User: How does a nanobody grip a small toxin whose loops and strands mix charged side chains with exposed greasy ones? The target is the spider toxin CSTX-20.

Target sequence: MNRIILAAFVICAYLAVCEAKKCSSQSDCADDECCIQVTRFLSPTCRKLKQKDDFCLSEETKNEDKYLFACPCAPGLKCKPEKTTDDNGIVTFLNTRCVEE

Starting nanobody: QVQLVESGGGLVQPGGSLRLSCAASGFTFEDYAMGWYRQAPGKQRELVARFVDDDNTLYADSVKGRFTISGDNAKNTVYLQMNSLKPEDTAVYYCNALDLTLLLRGIERHYWGQGTQVTVSS

Backbone model:
Amino acid sequence: MNRIILAAFVICAYLAVCEAKKCSSQSDCADDECCIQVTRFLSPTCRKLKQKDDFCLSEETKNEDKYLFACPCAPGLKCKPEKTTDDNGIVTFLNTRCVEE
Amino acid sequence: QVQLVESGGGLVQPGGSLRLSCAASGFTFEDYAMGWYRQAPGKQRELVARFVDDDNTLYADSVKGRFTISGDNAKNTVYLQMNSLKPEDTAVYYCNALDLTLLLRGIERHYWGQGTQVTVSS
């Protein structure tokens, strides 16, 4: 087996293992992760906290057990939209990213 | 024209119960995550509960075990059953709908109702 093919296989296996970490609460995840359900069709999994310039959710949905849709920004960052519109109770946030506090 | 109409608020004694309803129109119920927020006088609005489906709900820690969110797809209605009510639950409760199809595209759009008053006092 070619060393390049073997190295590629190891990298793919590592990524697959990282993607398989299921959770039922934040305590199941590392300190730099959150327990998140990204869509209604997926089980909750541990994912890394959002970093600078990552997309984030302005109206955070969380409790101690899990987050819905998006992990929070890492400590020291806040979620800020580039543009917000409010049309009679229809509130839209565009290009929301984690930025330094 | 998406519209959210809350009902079921009122005055109740501590330890009592209320059931809030939010009737939604103008959209397909399955495309939204429904939720309840509340705002007490002088405080920031906070999430109380979020409902995507029967298996995908989330509650604020302060209401966990006392409040239950549920949905009825046939009626396009989400409910908040509030039990063991405390004076600190006094607030205006707002229905919220988050568009999940836009969210997958990186657009966070919320629809807000007008709110219903809940008062817990002796």
């Amino acid at each position: 087996m070619n060393r390049i093919i073997l190295a590629a296989f190891v990298i793919c296996a590592y990524l697959a293992v990282c993607e398989a970490k299921k959770c039922s609460s934040q305590s199941d995840c590392a300190d730099d992760e959150c327990c998140i359900q990204v869509t209604r069709f997926l089980s909750p999994t541990c994912r890394k906290l959002k970093q600078k310039d990552d997309f984030c959710l302005s109206e955070e949905t969380k409790n101690e057990d899990k987050y819905l849709f998006a992990c929070p920004c890492a400590p020291g960052l806040k979620c800020k939209p580039e543009k917000t519109t409010d049309d009679n109770g229809i509130v839209t946030f565009l290009n929301t990213r984690c930025v330094e506090e | 024209q998406v519209q959210l109409v809350e009902s079921g608020g009122g005055l109740v004694q501590p330890g009592g119960s209320l059931r809030l309803s939010c009737a939604a129109s103008g959209f397909t119920f399955e495309d939204y995550a429904m939720g309840w927020y509340r705002q007490a006088p002088g405080k920031q609005r906070e999430l109380v509960a979020r409902f995507v489906d029967d298996d995908n709900t989330l509650y604020a820690d302060s209401v966990k075990g006392r409040f239950t969110i549920s949905g009825d797809n046939a009626k396009n209605t989400v409910y908040l059953q509030m039990n063991s009510l405390k004076p600190e639950d006094t607030a205006v409760y707002y229905c919220n709908a988050l568009d999940l199809t836009l969210l997958l595209r990186g657009i966070e759009r919320h629809y807000w109702g007008q709110g219903t008053q809940v008062t817990v006092s002796s």

Advisor: It has to cover the greasy groups while finding partners for the polar ones it buries. Every structure and outcome here is computed, and none has been tested experimentally. Numbering runs sequentially along each chain, without an antibody scheme. Edits always refer to the binder, and each mutant is built on the current lead, initially the starting nanobody.

User: Should N56L/E108F bind worse than the current lead? N56 in CDR2 touches target Q37. E108 in CDR3 lies against target L57, S58 and F93, hydrogen-bonding to S58 and the backbones of E59 and F93.

Advisor: Yes, it is predicted to bind far worse, with no reliable placement on the target. Phenylalanine cannot accept the carboxylate's hydrogen bonds, a plausible cause, though N56L may contribute.

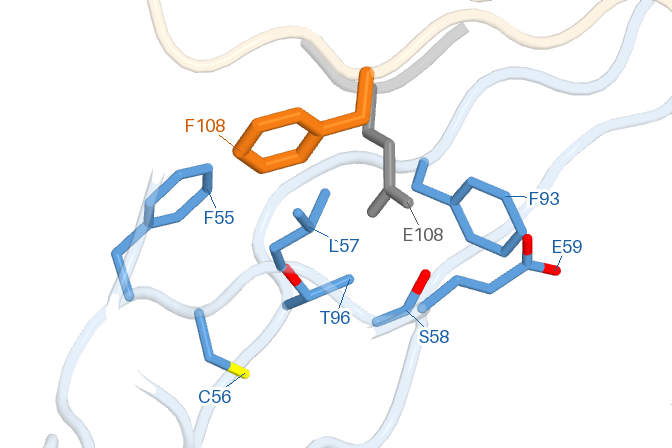
E108F near target L57, S58, E59 and F93, with the old side chain gray, the new one orange and target residues blue. Each close-up shows one of several predicted models, with close polar atoms joined by dashes; some don't hold up in repeat predictions, and the text doesn't count them.

User: Does E108F/H110L tighten or loosen the modelled complex? H110 in CDR3 touches target E59 and F93 and pairs backbones with target V91.

Advisor: It loosens it greatly, and no convincing arrangement emerges. Both edits remove polar groups near target E59, which may leave that loop without partners.

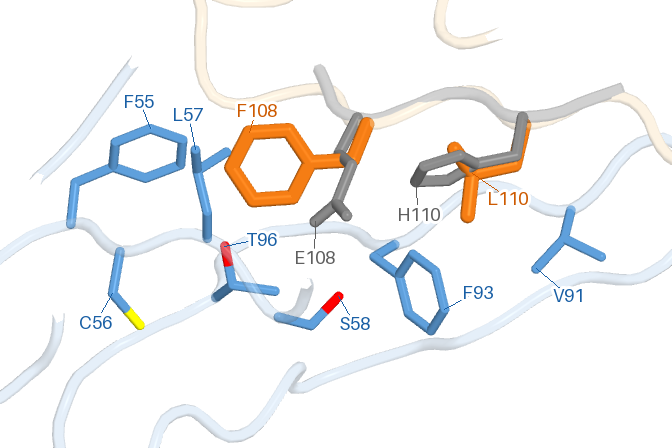
E108F/H110L near target S58, V91 and F93.

User: Could L98E/E108R boost binding? L98 in CDR3 rests against target F69.

Advisor: No, predicted binding drops sharply and the docking becomes uncertain. A charge beside an aromatic ring could be costly, as could replacing a hydrogen-bond acceptor with a donor at 108.

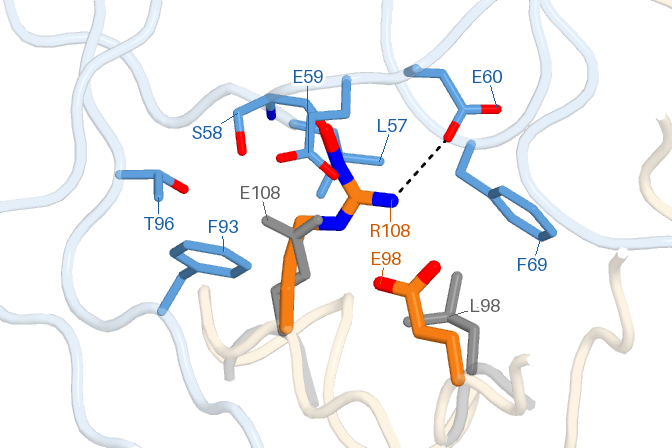
L98E/E108R near target S58, E59 and F69.

User: What does T57Y/Y59W do to the interaction? In CDR2, T57 grazes target K66, and the backbone of Y59 hydrogen-bonds to target N63.

Advisor: It loosens the predicted interaction. Y57 finds no stable partner, and W59 only brushes target N63, without the hydrogen bond. The larger rings may disturb the backbone's approach.

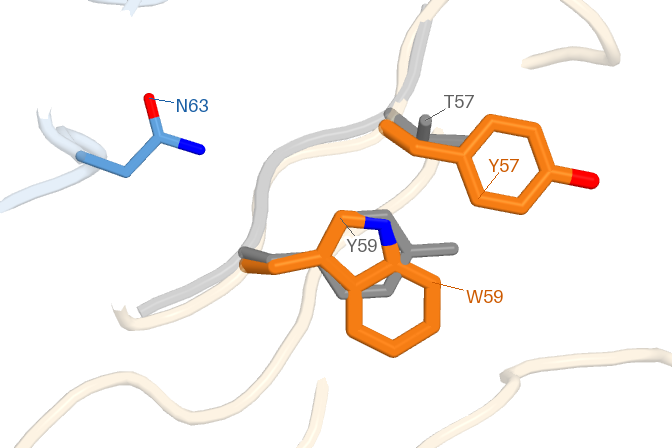
T57Y/Y59W near target N63.

User: Does E108L/H110L, replacing the same polar pair by target E59 and F93, retain, exceed or fall short of the current lead's binding?

Advisor: It falls far short in the prediction, again without a dependable binding mode. Leucine fares no better than phenylalanine at 108, suggesting lost polar contacts matter more than ring bulk.

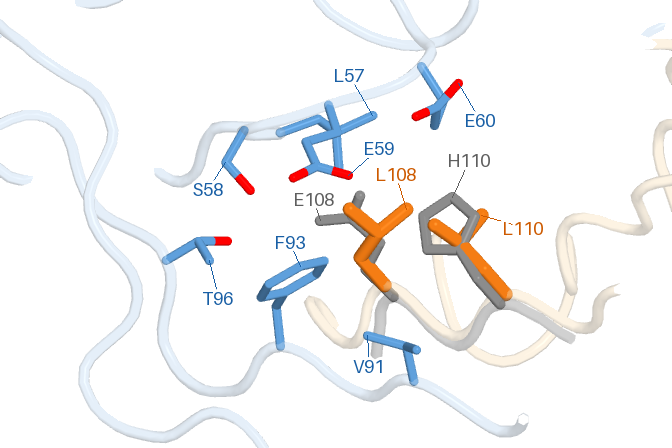
E108L/H110L near target S58, E59 and F93.

User: Suppose I107E/Y111W were present. Would the binder be poorer? In CDR3, I107 touches target L94 and Y111 touches target I90.

Advisor: Yes, a poorer one is predicted. Both contacts persist, but glutamate probably suits a leucine neighbour less well. Elsewhere, target E59 trades its salt bridge with binder R45 for one with R50, and binder K64 loses its bridge to target D65.

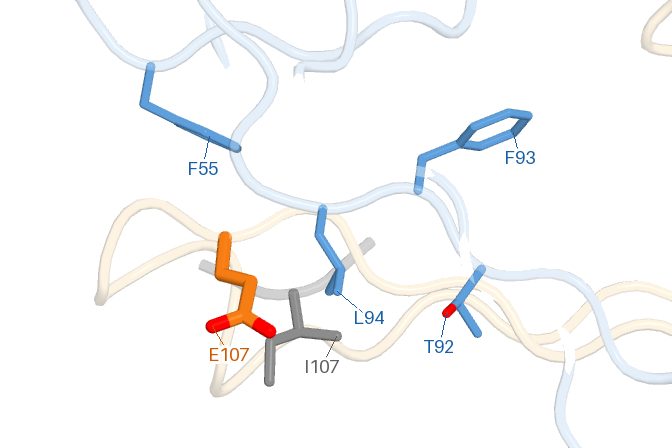
I107E near target F93 and L94.

User: Should L100S/I107S bind worse? These CDR3 residues cover target F69 and L94, respectively.

Advisor: Yes, weaker binding is expected. The serines hardly reach those partners, so hydrophobic surface is probably left uncovered.

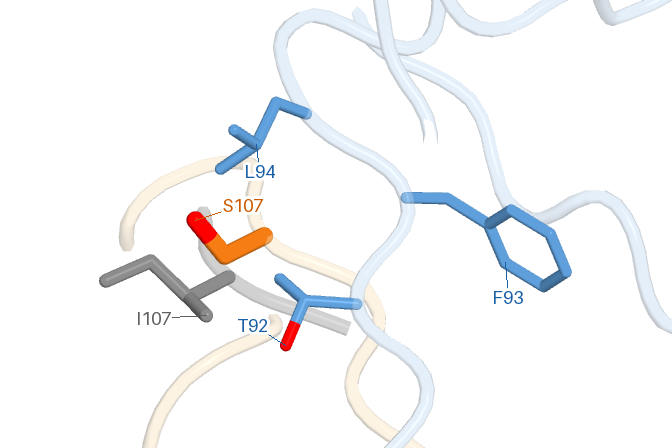
I107S near target F93 and L94.

User: Does R109Q/H110R tighten or loosen the complex? R109 touches target I90 and hydrogen-bonds to target T92, while H110 meets target E59, V91 and F93.

Advisor: It loosens the modelled complex. Q109 keeps its contacts, and R110 gains a salt bridge to target E59 but leaves F93. That bridge may not repay the lost ring contact and the bridges lost from binder R45 and K64.

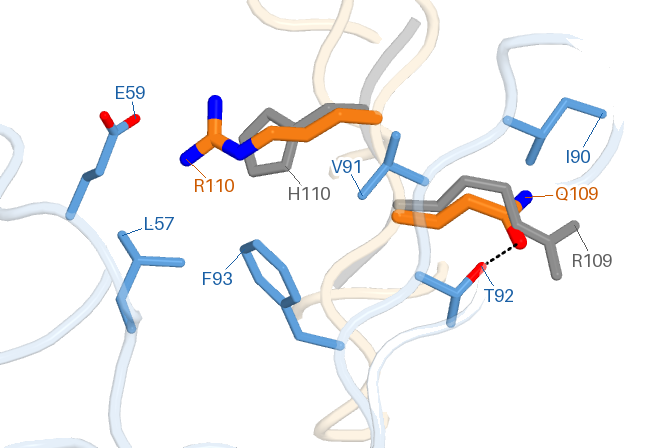
R109Q/H110R near target E59, T92 and F93.

User: Could L100F/R109K boost binding? L100 sits on target F69, and R109 on target I90 and T92.

Advisor: No, predicted binding stays about level, so the current lead stands. F100 still covers target F69, while K109 keeps I90 but drops the T92 hydrogen bond. Either both edits are tolerated or their effects cancel.

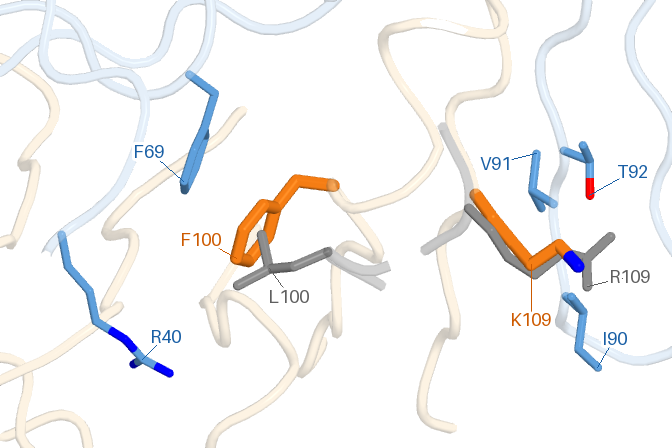
L100F/R109K near target F69, I90 and T92.

User: What does A33L/Y59S do? A33 in CDR1 touches target F69, and Y59 has its backbone bond to target N63.

Advisor: It weakens the predicted interaction. S59 preserves that bond and L33 adds target L68, but binder L98 loses target F69. The larger residue at 33 may crowd out its neighbour.

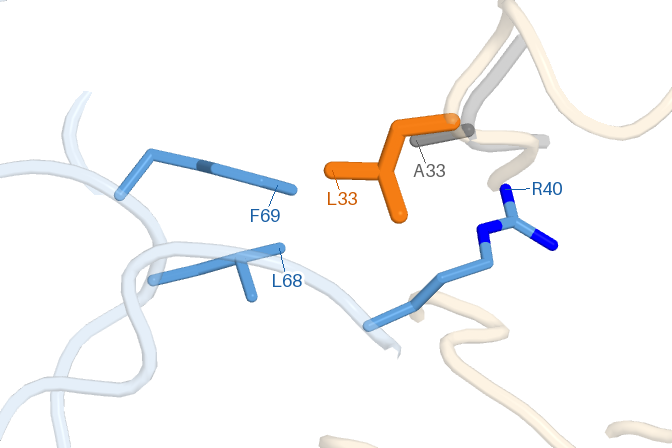
A33L near target L68 and F69.

User: How does A33R/D53L compare with the current lead? A33 adjoins target F69, and D53 in CDR2 skims target R40.

Advisor: Its predicted binding falls short, and the binder shifts. R33 still touches target F69, and L53 reaches target Q37, T39 and R40, but binder V52 loses F69 and L58 loses target L68. Bulk at 33 may again be displacing useful contacts.

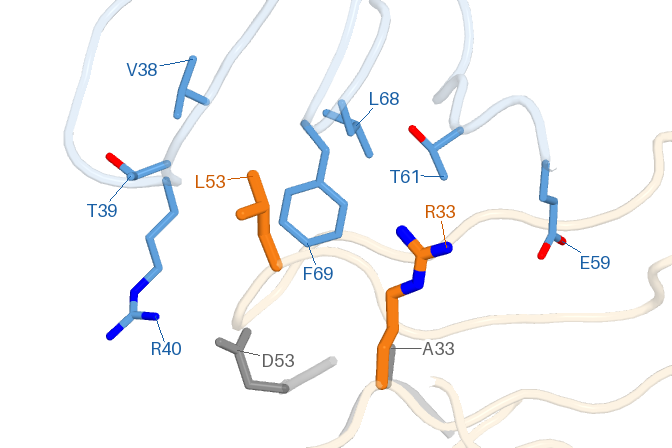
A33R/D53L near target T39, R40 and F69, with the old binder overlaid on the new pose.

User: Would R50L/L58K make a poorer binder? In CDR2, R50 touches target L68, and L58 nestles among target N63, K66, Y67 and L68.

Advisor: Yes, a far poorer one in the model, with no trustworthy placement. Lysine brings positive charge near target K66 and into a partly greasy niche, a likely penalty, though losing R50 could also matter.

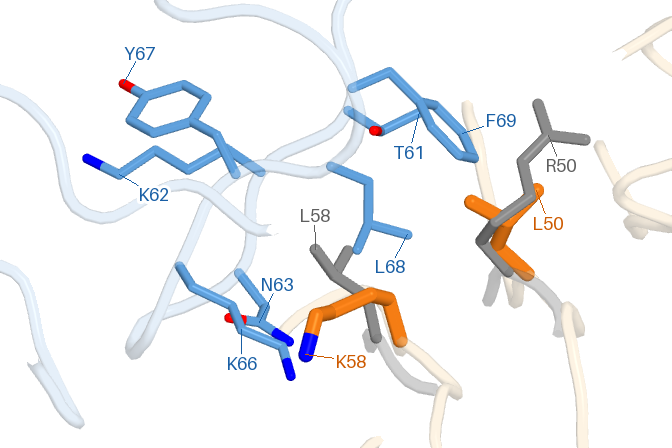
R50L/L58K near target N63, K66 and L68.

User: Should Y59I/G106D bind worse? Y59 bonds through its backbone to target N63, and G106 in CDR3 has no lasting target contact.

Advisor: No, it is predicted to bind far better and becomes the current lead. I59 keeps the backbone bond, D106 meets target F55, and binder R50 gains target F69 and takes over the E59 salt bridge from R45. Replacing glycine may steady CDR3, but neither edit can be credited alone.

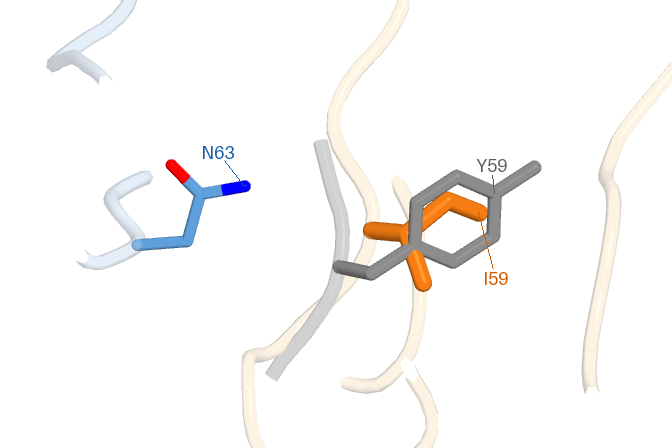
Y59I near target N63.

User: On this lead, does E108F/H110L tighten or loosen the complex? E108 still hydrogen-bonds to the backbone of target S58 and E59, and H110 touches target E59 and F93.

Advisor: It greatly loosens the modelled complex, though this time the binder docks. Backbone pairing with target V91 and F93 survives and F108 gains target F55, but the bonds to S58 and E59 vanish, and L110 leaves E59. Added greasy contact apparently cannot replace these polar partners.

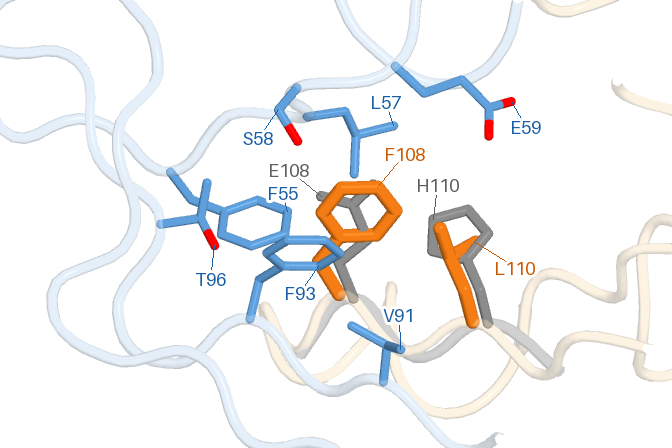
E108F/H110L near target F55, S58, E59 and F93.

User: Could N56Q/L98F boost binding? N56 now touches target Q37 and R40, and L98 touches target F69.

Advisor: Yes, predicted binding improves, making this the current lead. The longer Q56 hydrogen-bonds to the backbone of target Q37 and R40 and reaches L68, while F98 spans target L57 and F69. Either gain could be responsible. Binder R45 also regains target E59 from R50.

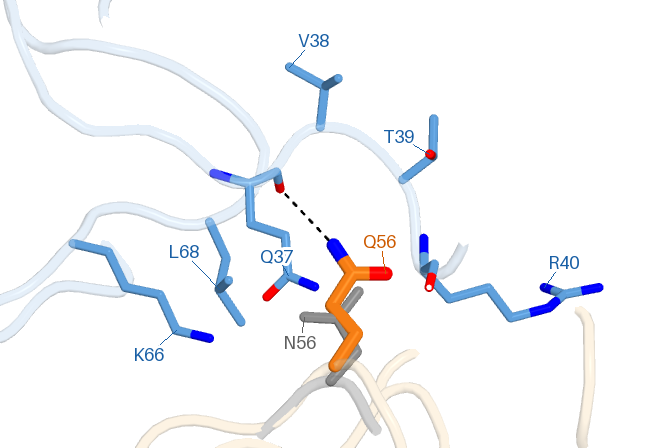
N56Q near target Q37, R40 and L68.

User: What does D53E/Q56V do? D53 now forms a salt bridge with target R40, and Q56 has those backbone bonds.

Advisor: Nothing notable in the prediction, and the current lead stays. V56 keeps only a contact with target Q37, while E53 swaps the bridge for a hydrogen bond to the R40 backbone. The Q56 bonds thus seem dispensable, unless E53 compensates.

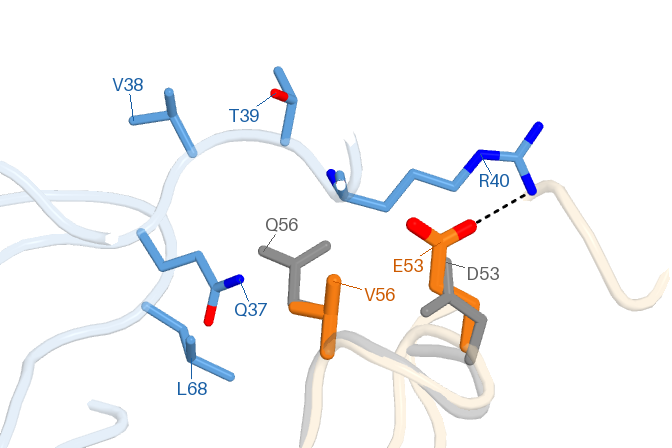
D53E/Q56V near target Q37 and R40.

User: Does L103F/Y111R retain, exceed or fall short of the current lead's binding? In CDR3, L103 now touches target F55, and Y111 touches target I90.

Advisor: It exceeds it in the prediction and becomes the current lead, although binder D106 loses a salt bridge to target R97. F103 spans target F55, L57 and F69, while R111 keeps I90. Fuller hydrophobic coverage is a plausible reason, but the edits are not separated.

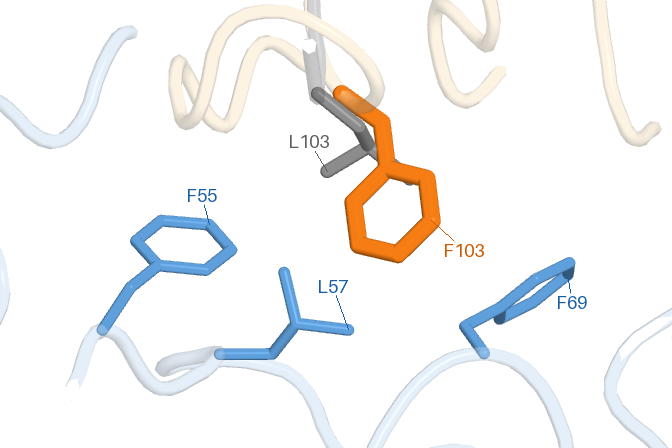
L103F near target F55, L57 and F69.

User: Would L58F/D106G make a poorer binder? L58 lies among target T61, K62, N63, K66 and L68, and D106 touches target F55.

Advisor: Yes, a much poorer one is expected. F58 loses target K66, G106 scarcely reaches target F55, and backbone bonds from binder D55 to target Q37 and binder T57 to target K66 disappear. The ring may fit badly, and glycine may loosen CDR3.

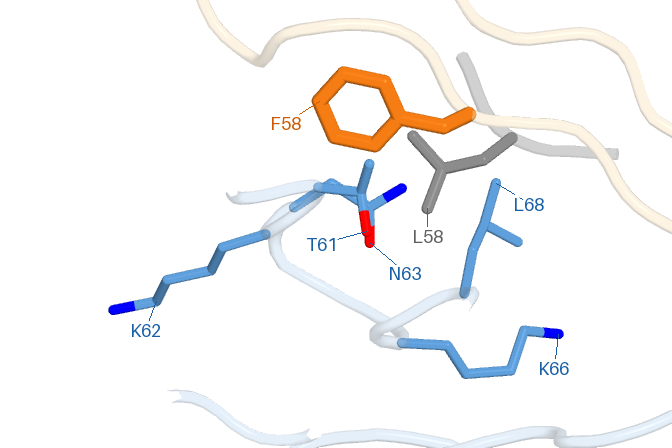
L58F near target N63, K66 and L68.

User: Should L58G/F98W bind worse? L58 fills that same niche, and F98 covers target L57 and F69.

Advisor: Yes, far worse by prediction. W98 keeps both partners, but G58 only brushes target K62 and L68, and binder R50 loses target L68 and F69. Emptying the niche is a likely cause, though tryptophan's bulk may contribute.

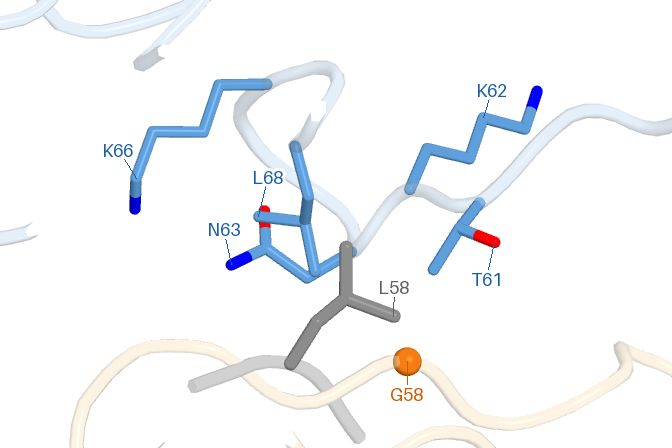
L58G near target T61, K62 and L68.

User: Which design comes out best, and what does this target want?

Advisor: The best carries N56Q/Y59I/L98F/L103F/G106D/Y111R. It is predicted to bind far better than the start, with a confidently modelled interface.

Final sequence: QVQLVESGGGLVQPGGSLRLSCAASGFTFEDYAMGWYRQAPGKQRELVARFVDDDQTLIADSVKGRFTISGDNAKNTVYLQMNSLKPEDTAVYYCNAFDLTLFLRDIERHRWGQGTQVTVSS

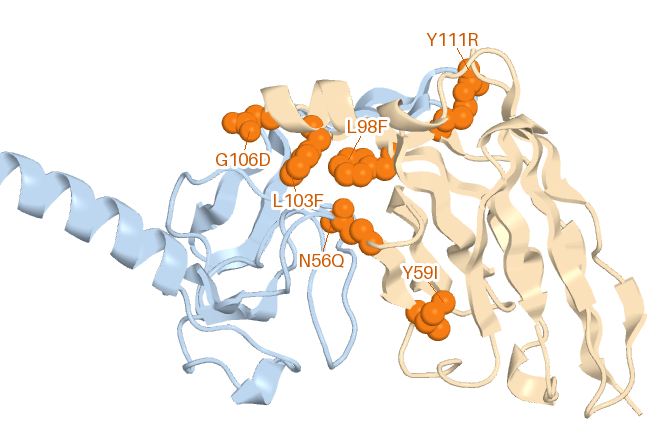
The whole final complex, with the target pale blue, the binder pale orange and side chains that differ from the start as orange spheres.

Because edits came in pairs, preferences at single positions remain inferences. The predictions favor hydrophobic cover over target F55, L57 and F69, supplied by binder F98, F103 and leucine or phenylalanine at 100, with a small alanine at 33. They favor leucine at binder 58, against the target loop from T61 to L68, and keeping I107 nonpolar and I59 together with D106.

On the polar side, they favor binder E108, whose carboxylate can accept hydrogen bonds from the backbone of target S58 and E59, and H110 beside target E59 and F93. Backbone pairing from binder 108, 110 and 112 holds the target stretch from G89 to F93. Binder 53, 56 and 109 appear more tolerant.

The predictions argue against greasy replacements for the E108 and H110 pair, bulk at 33, serines at 100 and 107, and lysine, phenylalanine or glycine at 58. An extra contact or salt bridge is no guarantee of gain when existing contacts are lost to make it.